# Designing a nanobody against BgtAcSP-30091

A phenylalanine, with a tyrosine just before it in the chain and a glutamate a little after, marks the site considered here on BgtAcSP-30091, a protein from the powdery mildew fungus Blumeria graminis. The binder is a nanobody of 122 residues. Every structure and effect described comes from a computed model of the complex, not from measurement.

Target sequence, possibly one domain of the protein: MKISLIASIVTGLSFLKPMVAHMVFCGIQEVSMDNVRNVARVQWDIELESVHTHYNGKFPRNIRLDPKYGEGPFRGYPVNTHFAIYEGPASFIFLVVSNKDLSVLKLYYTFAGGYEECPLE

Starting nanobody: QVQLQESGGGLVQAGGSLRLSCAASGTIYRILIAGWYRQAPGKERELVASINADGNTEYADSVKGRFTISRDNAKNTVYLQMNSLKPEDTAVYYCAVRAQESSSSGKNALYWGQGTQVTVSS

This is the structural model for those sequences.
């Protein structure tokens, strides 16, 4: 089956719906899942431990997850609330953890000296 | 279960001040993160200010220097001091609180207030 260039353009437009930003609550803030996925993808192009925080934290960093969640390796990287890649050394609220193909994707928020997983829907 | 009670809204002239309160009651152990959202008619809800368990605060650019968020852990209450109010601050303000319940499981959940109207006349 072949679709002409004109038919493909019209057909493509007819099937596209307006994108609705997918937001999830992490802590008390809405976080864009498009941004989360973007950061999760980009971190695999950043040299391990090349981005530093004020507290001797280094990112991306290797993360150990229970094997039941899927195949590793896994990395973690801070997520800004806006579409901008974290560059250090400022504090951050959110951390994404993923494997390279994003078949495993988890989001955490920081609190009181730890992390709490945000449910993704 | 946890309930939130907002108070302190009302009508004020531009340049005036208001202090919003959000008291959490019920089976609450502690507040982990809290904040205030606002929504004006026809506009998207926006986060105005937040405070976490470490006392770190964040503010929307439009309110920096005018609004101050604080918390009283003994009363499980969150405050928003709003100074130098402008007509564009007119909105319904909603308290949002992520809190741990007193249950043995230690689970936390996100709770919302019903909203309090703030109206700033020019």
């Amino acid at each position: 089956m072949k679709i002409s260039l004109i038919a493909s353009i019209v057909t493509g437009l007819s099937f596209l719906k307006p994108m609705v930003a997918h937001m999830v609550f992490c802590g008390i803030q809405e976080v864009s899942m498009d941004n989360v996925r973007n950061v999760a993808r980009v971190q695999w192009d950043i040299e391990l431990e090349s981005v530093h925080t004020h507290y001797n934290g280094k990112f991306p960093r290797n993360i150990r997850l229970d094997p039941k969640y899927g195949e590793g390796p896994f990395r973690g990287y801070p997520v800004n609330t806006h579409f901008a890649i974290y560059e250090g050394p400022a504090s951050f609220i959110f951390l994404v953890v993923s494997n390279k193909d994003l078949s495993v994707l988890k989001l955490y928020y920081t609190f009181a000296g730890g992390y709490e997983e945000c449910p993704l829907e | 279960q946890v309930q939130l009670q907002e108070s302190g809204g009302g009508l004020v002239q531009a340049g005036g001040s208001l202090r919003l309160s959000c008291a959490a009651s019920g089976t609450i152990y502690r507040i982990l993160i809290a904040g205030w959202y606002r929504q004006a008619p026809g506009k998207e809800r926006e986060l105005v200010a937040s405070i976490n368990a470490d006392g770190n605060t964040e503010y929307a650019d439009s309110v920096k220097g005018r609004f101050t968020i604080s918390r009283d852990n003994a009363k499980n209450t969150v405050y928003l001091q709003m100074n130098s109010l402008k007509p564009e601050d007119t909105a319904v303000y909603y308290c949002a609180v992520r809190a741990q319940e007193s249950s043995s499981s230690g689970k936390n959940a996100l709770y919302w207030g019903q909203g309090t109207q703030v109206t700033v006349s020019s």

Residues are numbered sequentially along each chain, without an antibody numbering scheme. At the start, binder L32 in CDR1 rests on that phenylalanine, target F111, while binder I33 lies against target G27, I28 and Y109. CDR3 and the framework add contacts with target F25, the stretch from G27 to E30, Y109 and E116. Every mutation is in the binder, and each mutant is built from and compared with the best design so far, called the working design.

Mutant 1. For L32K in CDR1 with N108S in CDR3, the model expects binding to rise. L32 packed on target F111; lysine keeps that contact, adds target Y109 and forms a salt bridge with target E116. N108 had hydrogen-bonded to that glutamate, which the shorter serine only grazes. Lysine plausibly suits this spot because its hydrocarbon stem can lie on aromatic rings while its charged tip reaches the acid, although the two mutations share the credit. Both enter the working design.

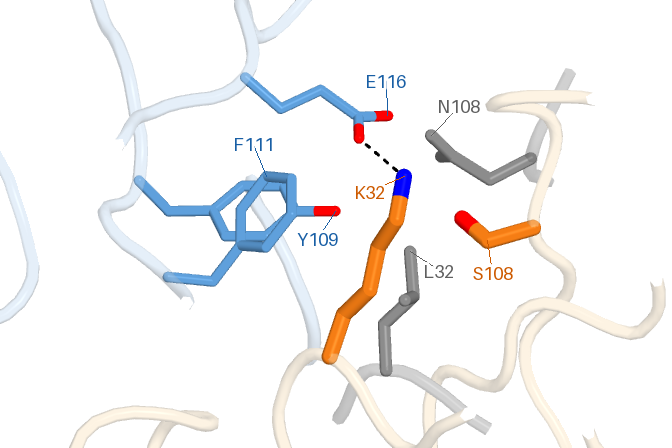
L32K and N108S beside target Y109, F111 and E116, with old side chains in gray, new ones in orange and target residues in blue. Throughout, dashed lines are the polar contacts of just the one model drawn; the description keeps to bonds found in a majority of the models.

Mutant 2. Evaluating I33W with G35Y, both in CDR1, places the pair below the working design in predicted binding. I33 was packed among target G27, I28, I93 and Y109, and G35 just brushed target I28. The mutant has no reliable docked position, so its contacts cannot be read. Two large rings may crowd this region, but neither can be blamed separately. Both are dropped.

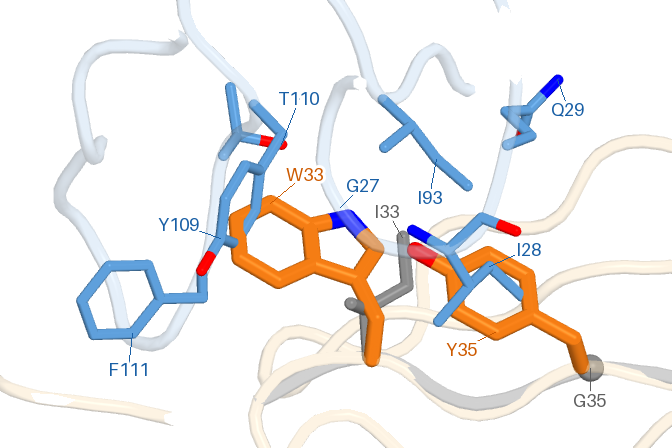
I33W and G35Y laid onto the earlier design's pose, near target G27, I28, I93 and Y109.

Mutant 3. Next comes K32W with S108N, and the resulting nanobody is predicted to bind far more loosely. The model cannot place it with confidence. Tryptophan is bulky and lacks the charge that paired K32 with target E116. Since N108 merely restores the starting residue, suspicion falls mainly on W32. The working design keeps K32 and S108.

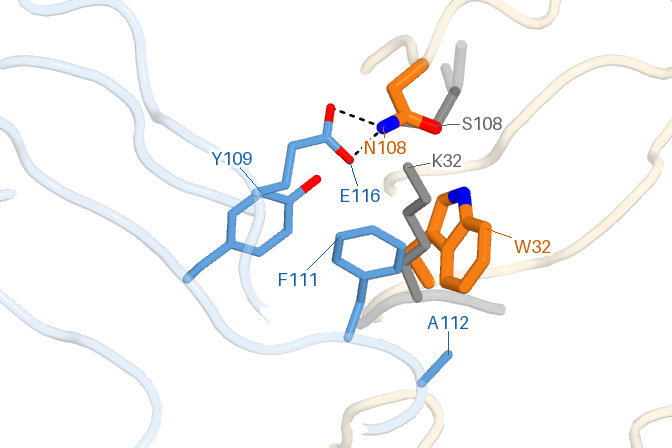
K32W and S108N with target Y109, F111, A112 and E116.

Mutant 4. When R30D and I33K are applied in CDR1, modelled binding weakens sharply. R30 had packed on target F111 and I33 on a largely nonpolar patch, and no dependable pose survives their replacement. Aspartate offers little surface to an aromatic ring, and lysine brings a charge among the target's isoleucines. Either could be costly, and neither is kept.

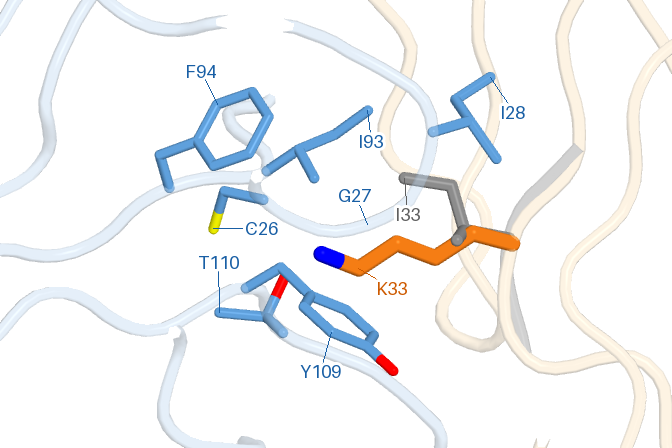
I33K laid onto the earlier design's pose, among target G27, I28, I93 and Y109.

Mutant 5. The predicted effect of A53S with N56G, both in CDR2, is favorable. A53 packed on target F111 and A112, whereas serine hydrogen-bonds to the A112 backbone. Glycine gives up the packing of N56 on target S91 and its hydrogen bond to the target F92 backbone. Elsewhere, binder R30 gains a hydrogen bond to the target A112 backbone and binder S50 engages target I28 and Q29, while binder D54, T57 and E58 lose contacts. The loop seems to settle differently, perhaps helped by the new hydroxyl and glycine's flexibility. Both mutations are carried forward.

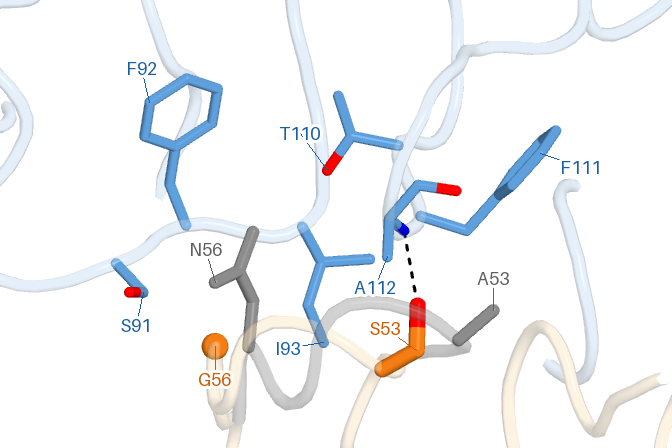
A53S and N56G near target S91, F92, I93, F111 and A112.

Mutant 6. With R98N alone in CDR3, binding drops steeply, according to the model. R98 hydrogen-bonded to the backbone of target G27 and packed on G27 and Y109. The mutant has no trustworthy pose, suggesting that in this background the shorter asparagine cannot make up for arginine's packing. The working design stays as it is.

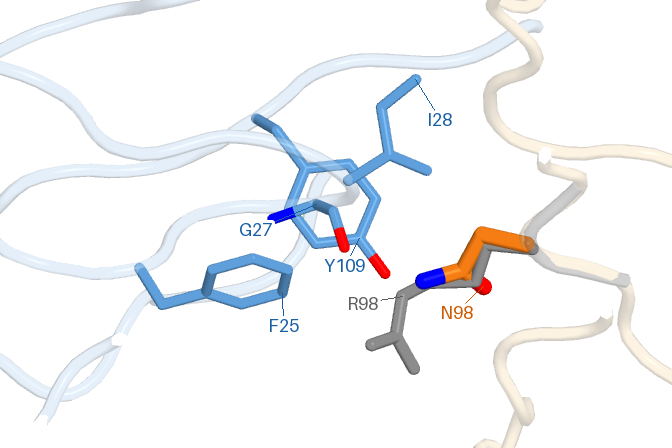
R98N laid onto the earlier design's pose, by target F25, G27, I28 and Y109.

Mutant 7. For N52Y with G56F in CDR2, the model expects binding to fall. N52 hydrogen-bonded to the backbones of target F92 and T110 and to the T110 side chain, and packed on I93 and T110. Tyrosine only skims those last two, and F56 finds no lasting partner. Binder R30, K32 and S50 also lose contacts, although framework R45 and W112 gain some. A compact amide probably fits these polar groups better than a ring, though F56 may share the blame. The pair is discarded.

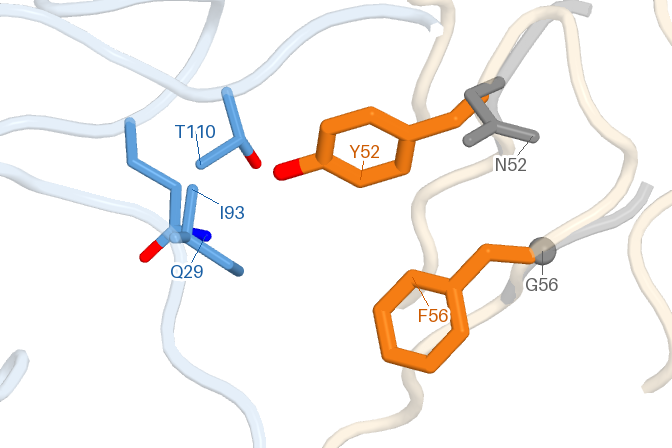
N52Y and G56F with target Q29, I93 and T110, the old binder laid onto the new pose.

Mutant 8. Assessing D54E with G56S in CDR2 puts the mutant below the working design in predicted binding. D54 packed on target A112; glutamate also reaches target F111 and hydrogen-bonds to the G113 backbone. S56 bonds to the target F92 backbone, which glycine barely approached. Binder N52, however, loses its own bond to that backbone and its packing on target I93. That loss may outweigh the gains here and elsewhere, but the contacts do not settle the matter. Neither mutation is retained.

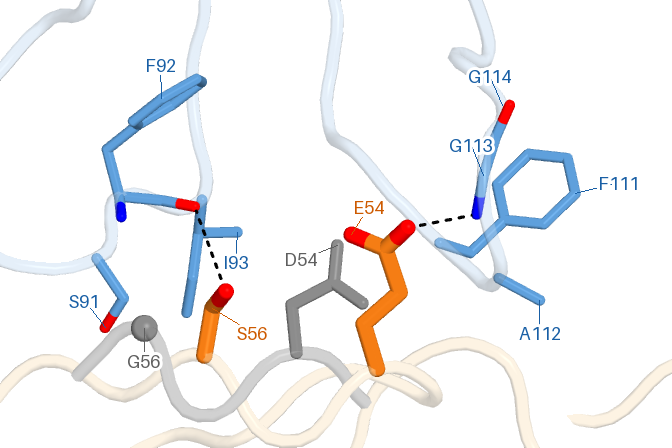
D54E and G56S near target S91, F92, I93, F111, A112 and G113.

Mutant 9. Here G35L in CDR1 is paired with Y59R in CDR2, giving a much looser binder in the prediction. No convincing pose emerges. G35 lay just within reach of target I28, where leucine may be too large. Y59 bonded to target H82 through its own backbone, which arginine could also do, so that contact does not explain the result. Both are set aside.

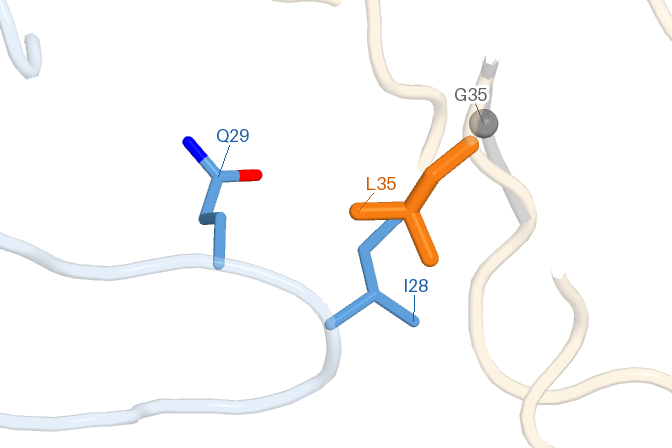
G35L laid onto the earlier design's pose, next to target I28 and Q29.

Mutant 10. When K32T and G35L are introduced in CDR1, predicted binding weakens greatly. Again the docking is uncertain. Threonine is short and uncharged, so it cannot reproduce the salt bridge from K32 to target E116. L35 is common to this mutant and the previous one, which implicates it without isolating it. The working design is unchanged.

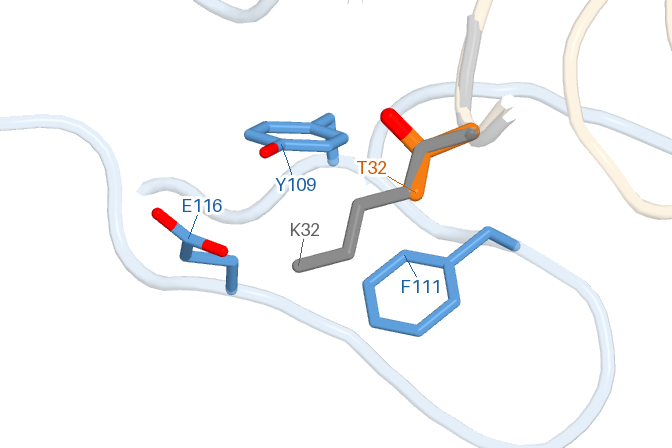
K32T laid onto the earlier design's pose, facing target Y109, F111 and E116.

Mutant 11. The computed effect of I33S in CDR1 is strongly detrimental. The model no longer settles on a pose once this one side chain stops bridging target G27, I28, I93 and Y109. Serine is probably too small and polar to cover the patch. Together with the tryptophan and lysine mutants, this suggests a need for a medium-sized hydrophobic residue. I33 stays.

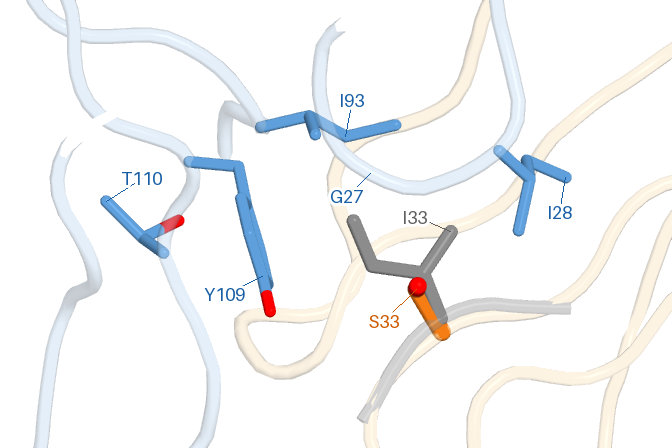
I33S laid onto the earlier design's pose, with target G27, I28, I93 and Y109.

Mutant 12. With G35A in CDR1 and R98N in CDR3, binding rises, according to the model. Alanine's methyl group packs on target I28, which glycine only brushed. N98 keeps the hydrogen bond to the target G27 backbone but gives up arginine's packing; binder S50 also loses its packing on target I28, and binder L110 on target F25. Only G35A separates this design from mutant 6, so alanine accounts for the reversal, plausibly by filling a gap too small for leucine or tyrosine. Whether N98 helps alongside it is unknown, since G35A is not tested alone. Both join the working design.

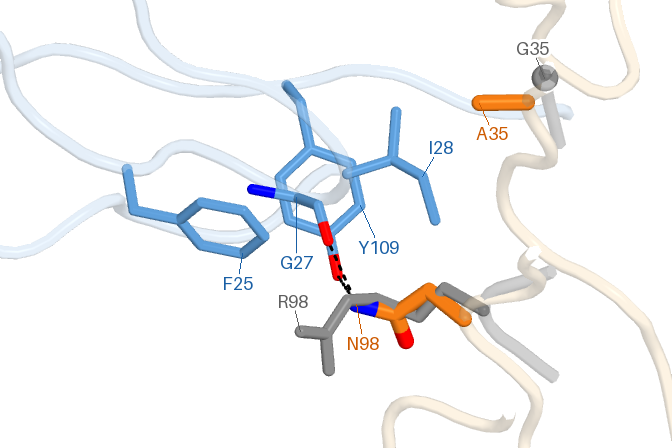
G35A and R98N beside target F25, G27, I28 and Y109.

Mutant 13. For S104N in CDR3, the model expects binding to hold about steady. Neither serine nor asparagine makes a consistent contact with the target, which likely explains the indifference. S104 remains.

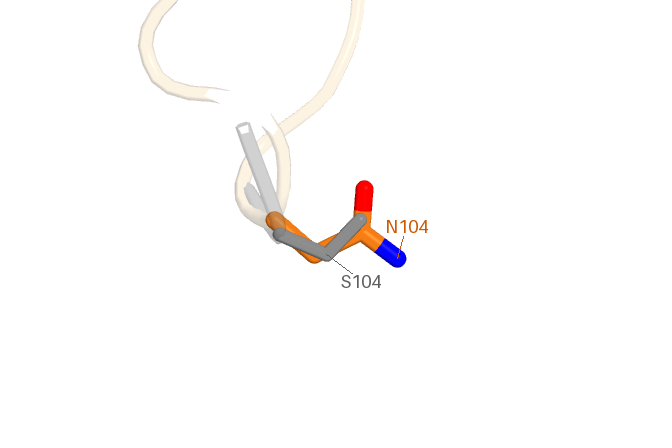
S104N, with no target residue close enough to be drawn.

Mutant 14. Evaluating S50T with I51D in CDR2 ranks the pair far below the working design in predicted binding. S50 hydrogen-bonded to target Q29 and I51 lightly touched target I93; the mutant yields no credible pose. Threonine keeps a hydroxyl but adds bulk. Position 51 usually faces a nanobody's core, so a charge there might disturb the loop's support, though the two effects cannot be separated. Neither is adopted.

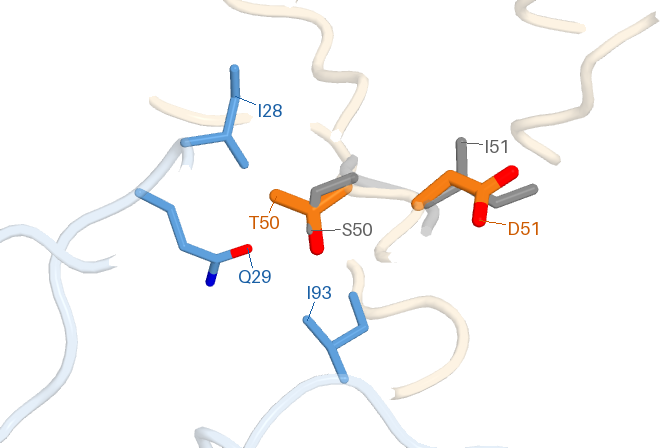
S50T and I51D laid onto the earlier design's pose, near target I28, Q29 and I93.

Mutant 15. The mutation is D54G in CDR2, and the resulting nanobody is predicted to bind more tightly. In the current working design, D54 packs on target A112 and hydrogen-bonds to its backbone. Glycine loses both contacts but keeps a bond from its own backbone to target S91, while binder N52 gains packing on target F111. Removing the side chain may let the turn relax and seat N52 better, consistent with the poorer showing of the mutant carrying the longer E54. D54G is kept.

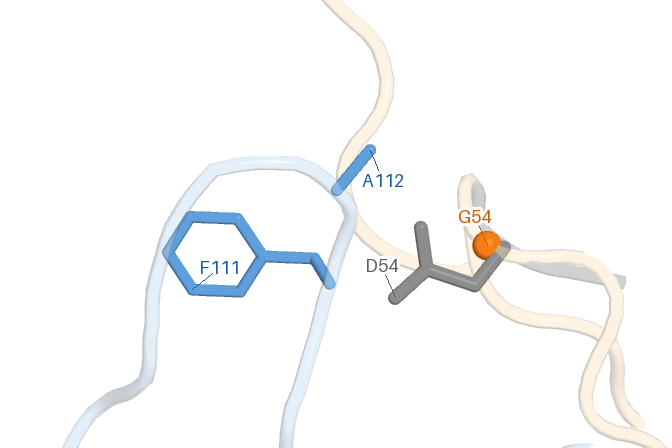
D54G next to target F111 and A112.

The best design overall is mutant 15, which carries L32K, G35A, A53S, D54G, N56G, R98N and N108S. Its interface is modelled with confidence, and its predicted binding is far better than that of the starting nanobody.

Final sequence: QVQLQESGGGLVQAGGSLRLSCAASGTIYRIKIAAWYRQAPGKERELVASINSGGGTEYADSVKGRFTISRDNAKNTVYLQMNSLKPEDTAVYYCAVNAQESSSSGKSALYWGQGTQVTVSS

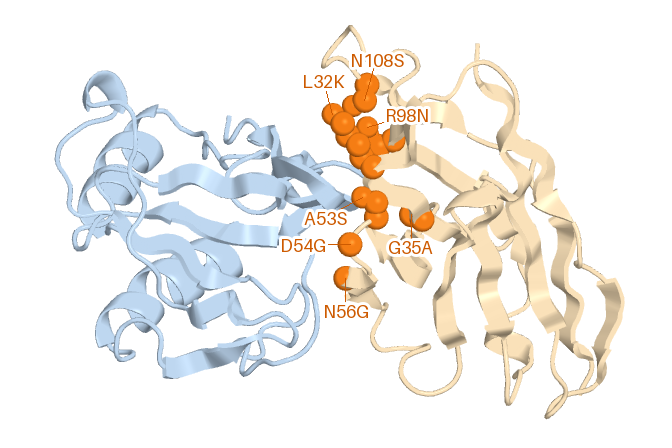
The whole final complex, with the target in pale blue, the binder in pale orange and side chains that differ from the start as orange spheres.

The predictions favor a binder that surrounds target I28 with compact nonpolar groups: isoleucine at binder position 33 and alanine at 35, supported by A96 and L110. Beside target F111 they favor long, positively charged side chains, with binder R30 lying on the ring and binder K32 also pairing with target E116.

Around these contacts, the favored residues are mostly small and polar. Binder N52 bonds to target F92 and T110, binder S53 to the target A112 backbone, and binder S50 to target Q29, with glycines at 54 and 56 in the CDR2 turn. Binder N98 bonds to target G27 and Y109, but is favored only in company with A35. Binder Y37, E58 and K64 add hydrogen bonds to target I28, T81 and H82, though they were never varied.

The predictions argue against serine at binder position 33 and, on the weaker evidence of paired mutations, against a charge at 33 or 51, losing the lysine at 32, anything as large as leucine at 35, and aromatic rings at 32, 33, 52 or 56.